# Designing a minibinder against a Microgenomates nucleotidyltransferase

The target is a nucleotidyltransferase from the Microgenomates group.

Target sequence: MIKSAENKLTLKKIRDIISKEKGVLSRKFGVTKLGIFGSYVFGDYKNDSDVDILVEYNKKLSLFDFVDAEEYLSKKIGKKVDLVSKNSLKKYIKSDILGSAIYV

Starting binder sequence: MTLEEKIEAGENYIRRLKRLYELATTLWPEKTQLELAEEIKAKIKMFREEGDDVSLFLAAVSQEYLDMLEAFIAQ

Modelled complex:
């Protein structure tokens, strides 16, 4: 279907961008894992939908540094990124998000 | 650092502060809201120690957000 093909291309572009940035994310922010979840994985996004990204990191980040990482990814992807730390996930949906995320 | 560069850094800081306030008041639990309050207090101290006009302005903006955040937590 046209929607399904567009979804695959959009998700691939986002994954490719994040893949290219893994070195910077690791060095600047201590990021060890990144996963895409939410509407871009399920294909029910709009053009201006936020990109939901799950992260894990190996060093303590200040809350200001966390927002810096979010903004950095938003600039690279060209879409608003909602960055979610694994530790900040609310317990009632945590297993669904962890099981559905497409890791980069 | 030129005055223009310092102003731009301050605008970036304010944008980050606004985003943090949004997250704190819409998504984050009280524990994280309290952590944000402590980080804002540290920023205020840093800006006041720097003491130039831009830093003092940023301290004032930060204090305004801290007051709003603490009021939010207290309700």
């Amino acid at each position: 279907m046209i929607k399904s093909a567009e979804n695959k291309l959009t998700l691939k572009k986002i994954r490719d961008i994040i893949s290219k940035e893994k070195g910077v994310l690791s060095r600047k922010f201590g990021v060890t894992k990144l996963g895409i979840f939410g509407s871009y994985v399920f294909g029910d996004y709009k053009n201006d939908s936020d990109v939901d990204i799950l992260v894990e990191y190996n060093k303590k980040l200040s809350l200001f540094d966390f927002v810096d990482a979010e903004e950095y990814l938003s600039k690279k992807i060209g879409k608003k990124v909602d960055l979610v730390s694994k530790n900040s996930l609310k317990k009632y949906i945590k297993s669904d998000i962890l099981g559905s995320a497409i890791y980069v | 650092m030129t005055l223009e560069e310092k102003i731009e850094a301050g605008e970036n800081y304010i944008r980050r502060l606004k985003r943090l306030y949004e997250l704190a008041t819409t998504l984050w639990p009280e524990k994280t809201q309290l952590e944000l309050a402590e980080e804002i207090k540290a920023k205020i101290k840093m800006f006041r120690e720097e003491g130039d006009d831009v830093s003092l302005f940023l301290a004032a903006v930060s204090q305004e957000y801290l007051d709003m955040l603490e009021a939010f937590i207290a309700q």

All structures and binding effects described here were computed, and none were measured.

## Trial 1

L36Y, E39I and K43T altered the binder's second helix. L36 had rested against target L63 and K43 against target F64, while E39 touched target S62, L63 and F64 and hydrogen-bonded to the L63 backbone.

Predicted binding was much weaker than for the starting design. No reliable binding arrangement emerged, and the loss could not be assigned to one mutation.

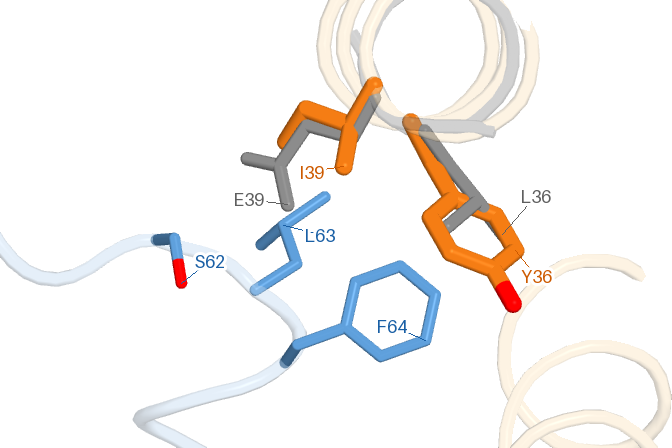
E39I and L36Y on the earlier pose near target S62, L63 and F64, with old side chains gray, new ones orange and target residues blue. These views use one predicted model apiece and draw its polar contacts as dashes; only those that persist from model to model count as bonds in the text.

## Trial 2

L20F, L27Y and K43P came next. Binder L20 had nestled against target L63, F64 and V67, L27 grazed target K90, and K43 met F64.

The calculation strongly disfavored the variant and could not place it with confidence. Proline cannot donate a backbone hydrogen bond and may have disturbed the second helix, although either new ring could also have contributed.

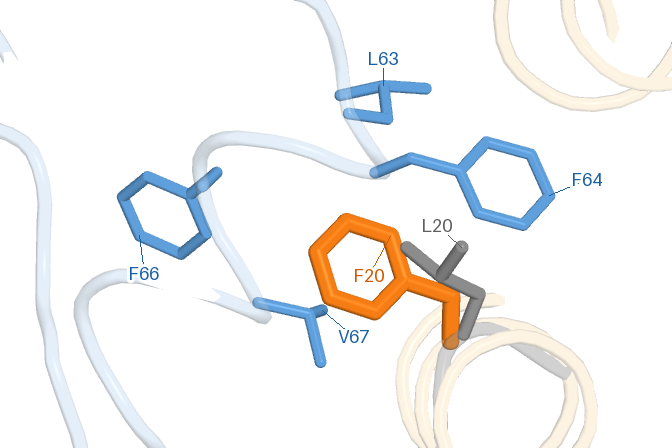
L20F on the earlier pose, beside target L63, F64, F66 and V67.

## Trial 3

This trial combined R19W, L20D and E35Y. Binder R19 had touched target V67 and formed salt bridges with E70 and D82, despite the nearby positive charge of K80. L20 sat in the target's hydrophobic patch, and E35 brushed its L63.

Predicted affinity was far lower, and the docking was uncertain. Removing a salt-bridging arginine and placing a carboxylate against nonpolar side chains were both plausible costs.

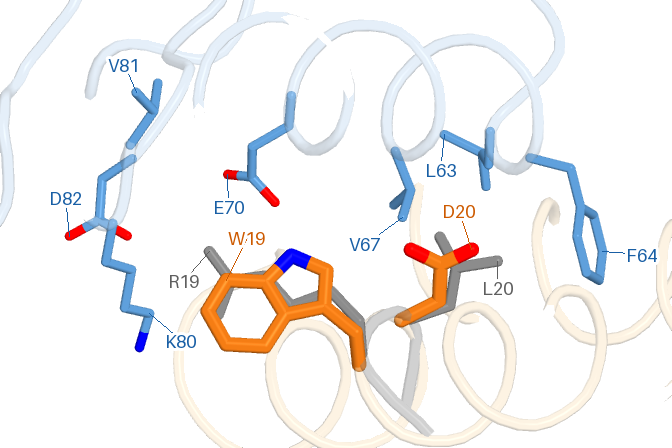
R19W and L20D on the earlier pose, near target L63, F64, V67, E70 and D82.

## Trial 4

R19M, E35Y and K43Y replaced three charged binder residues: the partner of target E70 and D82, a glancing neighbor of L63, and a contact of F64.

Predicted binding weakened sharply, with no dependable model of the complex. Methionine has much of arginine's reach but no charge, which may explain part of the loss.

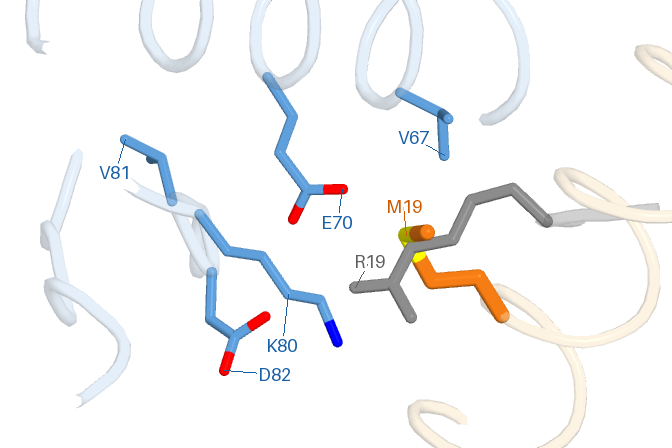
R19M beside target V67, E70, K80 and D82.

## Trial 5

R19Q was joined by P29Q and L36Y. Binder R19 had paired with the two target carboxylates, P29 in the loop had no stable partner, and L36 touched target L63.

The calculation disfavored the combination. Q19 hydrogen-bonded to target E70, and Y36 met L63 and F64. Q29 bonded to the target backbone at N87 and S88, and the binder gained contacts with S88, K90 and I93 elsewhere. These gains apparently fell short of offsetting costs such as the lost salt bridges.

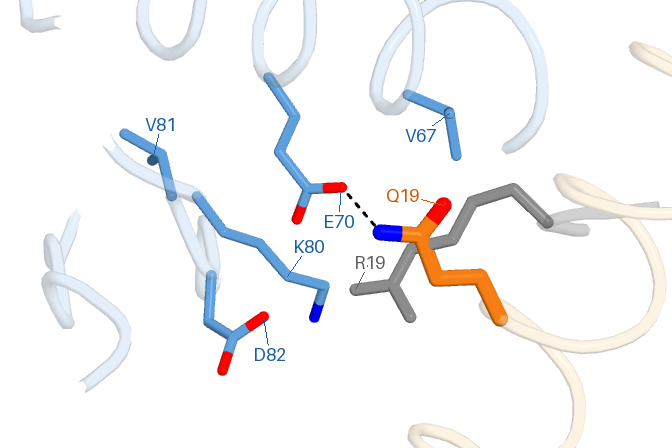
R19Q near target V67, E70, K80 and D82.

## Trial 6

Y13Q, L36Y and K43L changed the binder around the target's L63 and F64. Y13 and K43 had both leaned on the phenylalanine, and L36 on the leucine.

Predicted affinity dropped steeply, and the binder found no convincing position. Thinning the cover around F64 was one possible cause, but the three effects were inseparable.

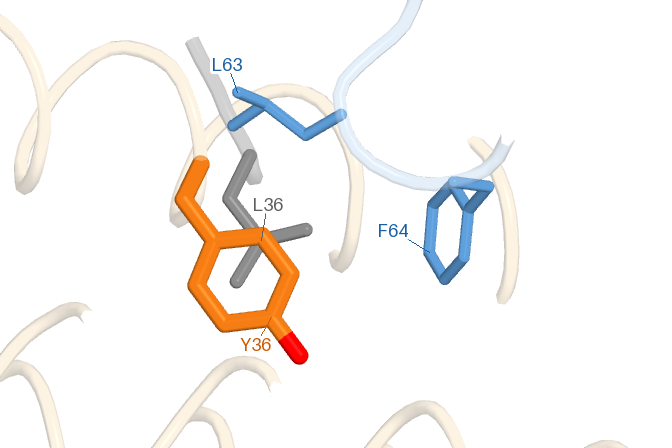
L36Y beside target L63 and F64.

## Trial 7

P29N alone replaced the proline in the binder's loop, which had made no lasting target contact.

Predicted binding was much stronger, and this variant became the current lead. N29 lay against target S88 and L89, hydrogen-bonded to the backbone of N87, S88 and L89, and formed a main-chain bond with S88. Binder L27 gained a backbone bond with target K90, and T32 a hydrogen bond with S88, although E39 lost touch with F64.

Asparagine supplies a backbone NH that proline lacks, along with a short side-chain amide. Together these probably let the binder's loop satisfy the exposed backbone of the target's loop.

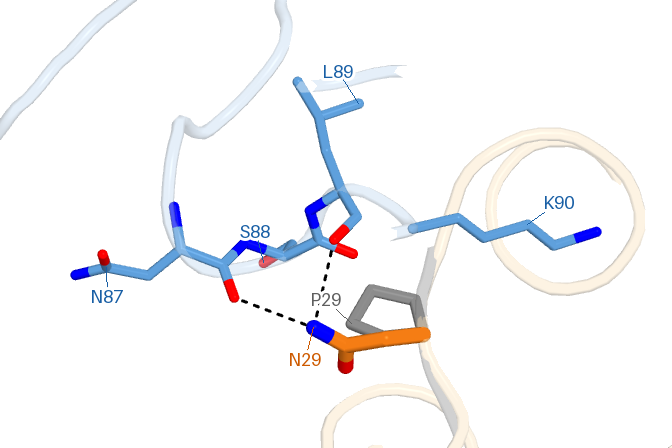
P29N near target N87, S88, L89 and K90, with the old binder laid onto the new pose.

## Trial 8

R19A trimmed the binder arginine that had touched target V67 and paired with E70 and D82.

Predicted affinity was far lower than for the current lead. A19 only skimmed V67, and binder W28 and T32 lost a contact with target F66 and a hydrogen bond with S88, respectively. This single mutation isolated the value of R19, which likely lay in reaching both carboxylates with a positive charge.

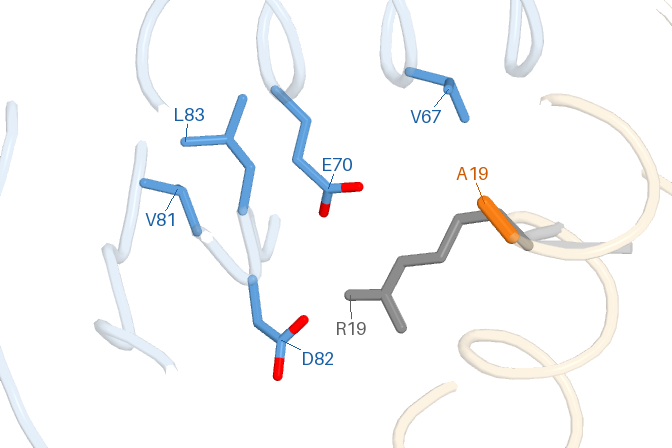
R19A near target V67, E70 and D82.

## Trial 9

R15V, R16M and E39R rearranged the binder's charges. R15 had paired with target E71, and R16 with D68 while lying across F64 and V67. E39 had touched target S62 and bonded to the L63 backbone.

The variant was heavily disfavored by the calculation, leaving no trustworthy complex. Stripping two cations from opposite an acidic target helix probably hurt, as may the charge reversal at 39.

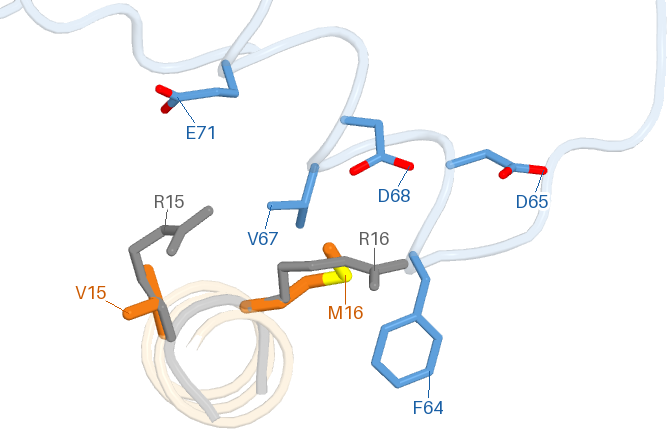
R16M and R15V near target F64, V67, D68 and E71.

## Trial 10

L17V, L23A and N29Y were tested together. Binder L17 had lightly touched target F64, and L23 had skirted F66 and L83, whereas N29 bonded to the backbone from N87 to L89.

Predicted binding was much weaker. V17 met target F64, A23 had no consistent partner, and Y29 lay against L89 and K90 without the asparagine's hydrogen bonds. Aromatic contact seemed a poor substitute for those bonds, though position 29 was not changed alone.

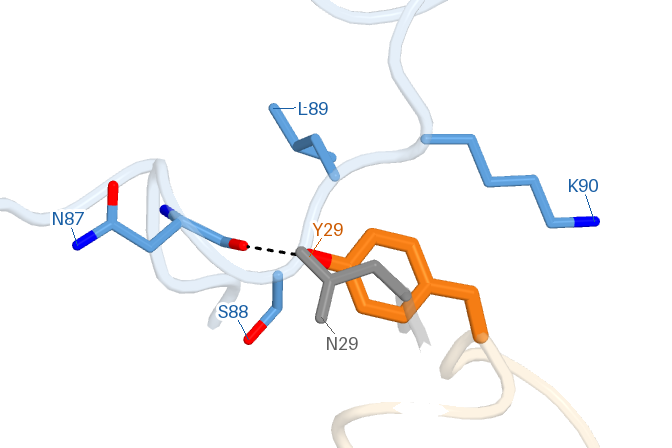
N29Y beside target N87, S88, L89 and K90.

## Trial 11

E35I put a branched hydrophobic residue where the binder's glutamate had just reached target L63.

Predicted affinity was essentially unchanged, and the current lead stayed. I35 did settle against L63, but extra nonpolar contact at this edge apparently added little.

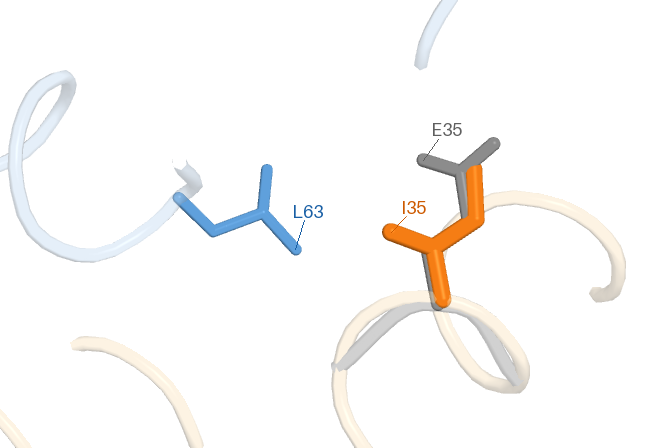
E35I beside target L63.

## Trial 12

L20W, W28Y and T32F introduced new aromatic side chains. Binder L20 had contacted target L63, F64 and V67, and W28 had spanned L63, F66 and S88. T32 touched L63 and hydrogen-bonded to S88.

The calculation strongly disfavored them. W20 met target L63 and F66, while Y28 moved to V84, S88 and L89 and bonded to the S85 backbone. F32 still touched S88 but could not hydrogen-bond to it. The added bulk may have displaced better-fitting contacts.

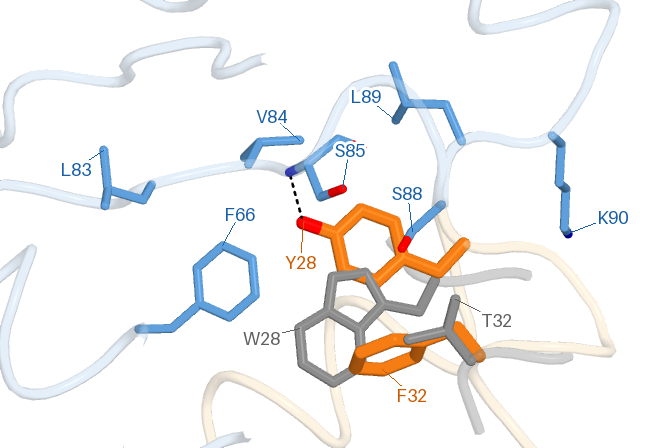
W28Y and T32F near target F66, V84, S85, S88 and L89.

## Trial 13

L36I swapped the binder leucine against target L63 for its isomer.

Predicted binding was weaker. I36 still touched L63, and binder E39 regained target F64, so the contacts did not explain the loss. Isoleucine's branching near the backbone may have suited this helix less well.

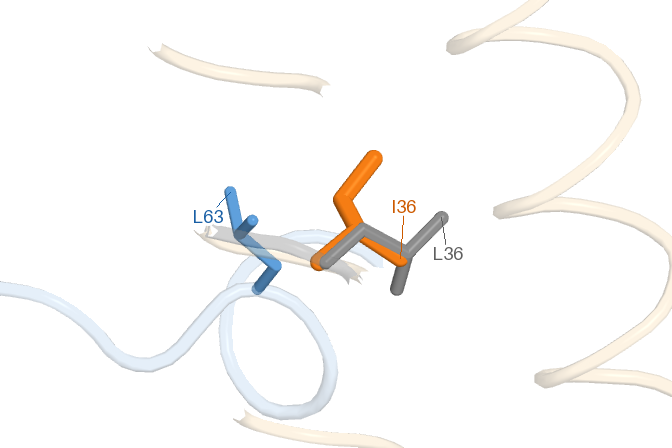
L36I beside target L63.

## Trial 14

Y13N, L20M and E39Y altered three binder contacts with the hydrophobic patch. Y13 had met target F64, L20 had met L63, F64 and V67, and E39 had touched S62 and bonded to the L63 backbone.

Predicted affinity was lower, and the binder shifted. M20 kept leucine's partners, but N13 disengaged, and Y39 touched F64 without the backbone bond. Binder R16 took over target E71 from R15. The changes at 13 and 39 seemed the likelier costs.

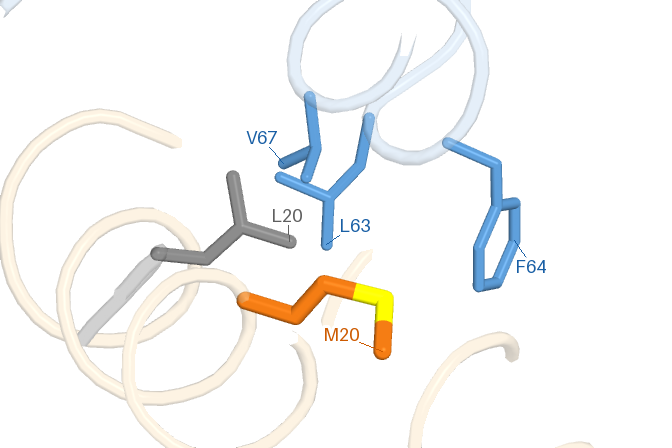
L20M against target L63, F64 and V67.

## Trial 15

E39F alone replaced the binder glutamate that had lain by target S62 and hydrogen-bonded to the L63 backbone.

This mutation was disfavored by the calculation. F39 reached target L63 and F64, but the backbone bond vanished, as did the bond between binder T32 and target S88. The ring may have unsettled neighboring contacts while giving up a useful polar one.

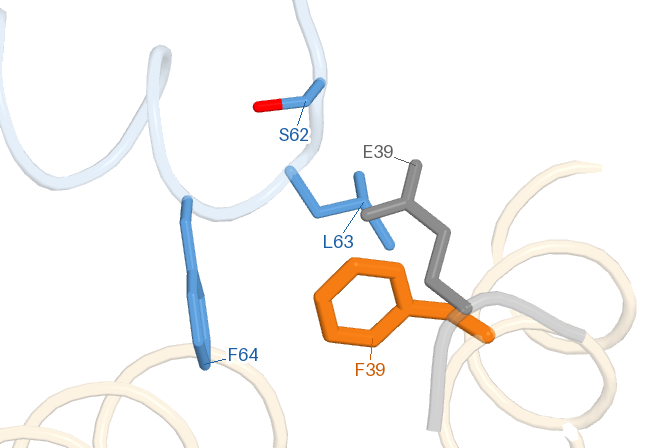
E39F near target S62, L63 and F64.

## Trial 16

L17I, L23H and L27R replaced three binder leucines. L17 had grazed target F64, L23 had brushed F66 and L83, and L27 had shared a backbone hydrogen bond with K90.

Predicted binding was stronger, and all three were carried into the current lead. I17 remained marginal, while H23 lay against target F66 and hydrogen-bonded to E70. R27 kept the backbone bond, stretched along V84 and L89, and formed salt bridges with D52 and D82. Matching this mixed acidic and nonpolar surface probably helped, although no mutation was isolated.

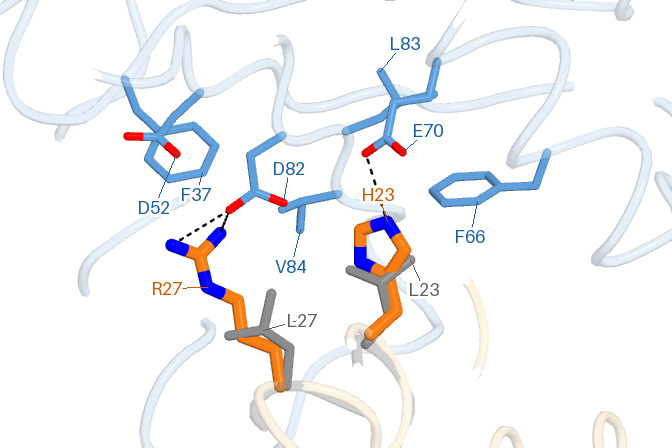
L27R and L23H near target D52, F66, E70, D82 and V84.

## Trial 17

R19W, R27Y and E39N removed three binder charges. R19 had paired with target E70 and D82, R27 with D52 and D82, and E39 had bonded to the L63 backbone.

Predicted affinity fell far below that of the current lead. W19 spread over target F66, V67, E70 and L83, Y27 hydrogen-bonded to D82, and N39 kept the backbone bond. Binder H23 left F66 and E70 for D82. Neutral contacts apparently could not replace the salt bridges.

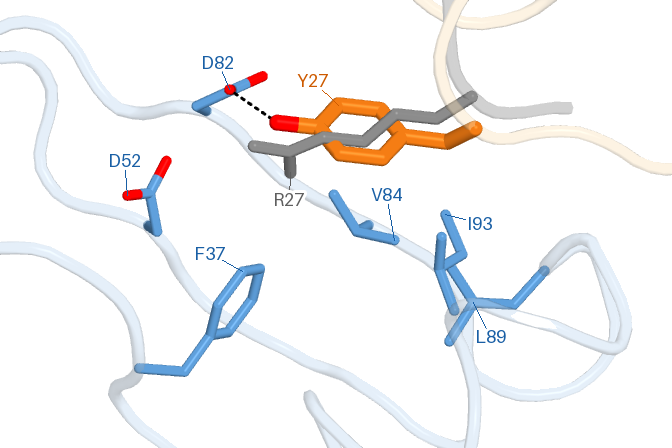
R27Y near target D52, D82, V84 and L89.

## Trial 18

L20F, W28Y and K43S returned to the hydrophobic patch. Binder L20 had touched target L63, F64 and V67, and K43 had met F64. W28 had covered L63 and F66 and by now also hydrogen-bonded to S88.

Predicted binding was far weaker, with the binder repositioned. F20 met target L63 and F66, Y28 retained only S88, and S43 scarcely reached the patch. Binder R16 lost its pairing with target D68. As in trial 12, a ring at 20 with tyrosine at 28 seemed to fit poorly.

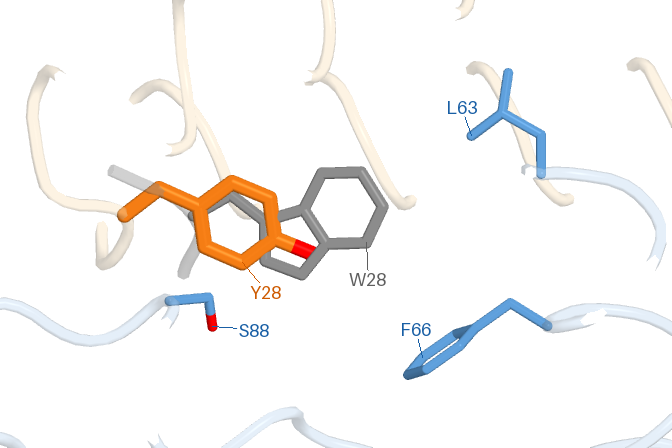
W28Y near target L63, F66 and S88.

## Trial 19

L20A, W28M and A60D were combined. Binder L20 had contacted target L63, F64 and V67, and W28 had engaged L63, F66 and S88. A60, in the third helix, had no regular target partner.

The calculation favored this variant, and all three mutations were kept. A20 touched only L63, M28 retained tryptophan's partners without its hydrogen bond, and D60 stayed out of contact. Binder I17, L36 and E39 closed on target F64, although N29 lost its bonds to N87 and L89. Smaller side chains may have let the helices seat more snugly, but individual contributions remained unknown.

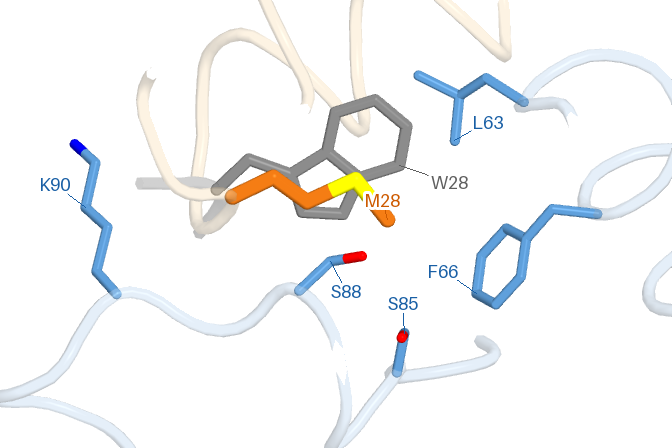
W28M near target L63, F66 and S88.

## What the predictions favor

The best design came from trial 19 and carried L17I, L20A, L23H, L27R, W28M, P29N and A60D. Its interface was modelled with confidence, and its predicted binding was much stronger than at the start.

Final binder sequence: MTLEEKIEAGENYIRRIKRAYEHATTRMNEKTQLELAEEIKAKIKMFREEGDDVSLFLADVSQEYLDMLEAFIAQ

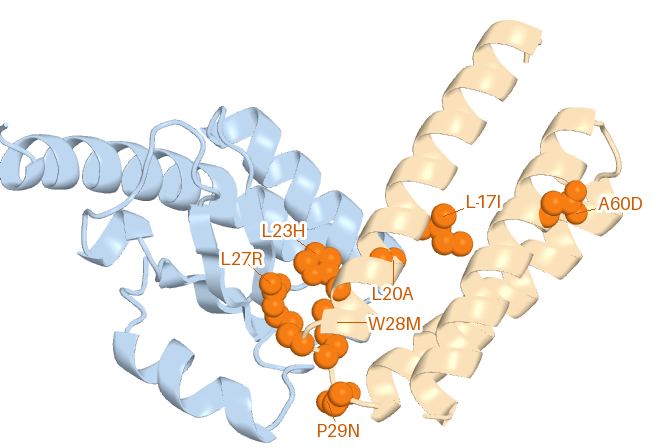
The whole final complex, with the target pale blue, the binder pale orange and side chains differing from the start as orange spheres.

The predictions favor a close, uncrowded fit around target L63, F64 and F66. Binder Y13, I17, L36, E39 and K43 surrounded F64, while small A20 and flexible M28 met L63. Leucine was preferred to isoleucine at 36, and glutamate to phenylalanine at 39.

The target's acidic residues call for long cations: binder R19 for E70 and D82, where the evidence was clearest, R15 for E71, R16 for D68 and R27 for D82. H23 added a hydrogen bond to E70. The target loop from S88 to K90 calls for hydrogen-bonding partners, above all N29, supported by T32 and the backbone of residue 27.

The predictions argue against proline at binder position 29 and against neutralizing R19. They also caution against rings at 20 and tyrosine at 28 or 36, though these appeared only in combination with other mutations.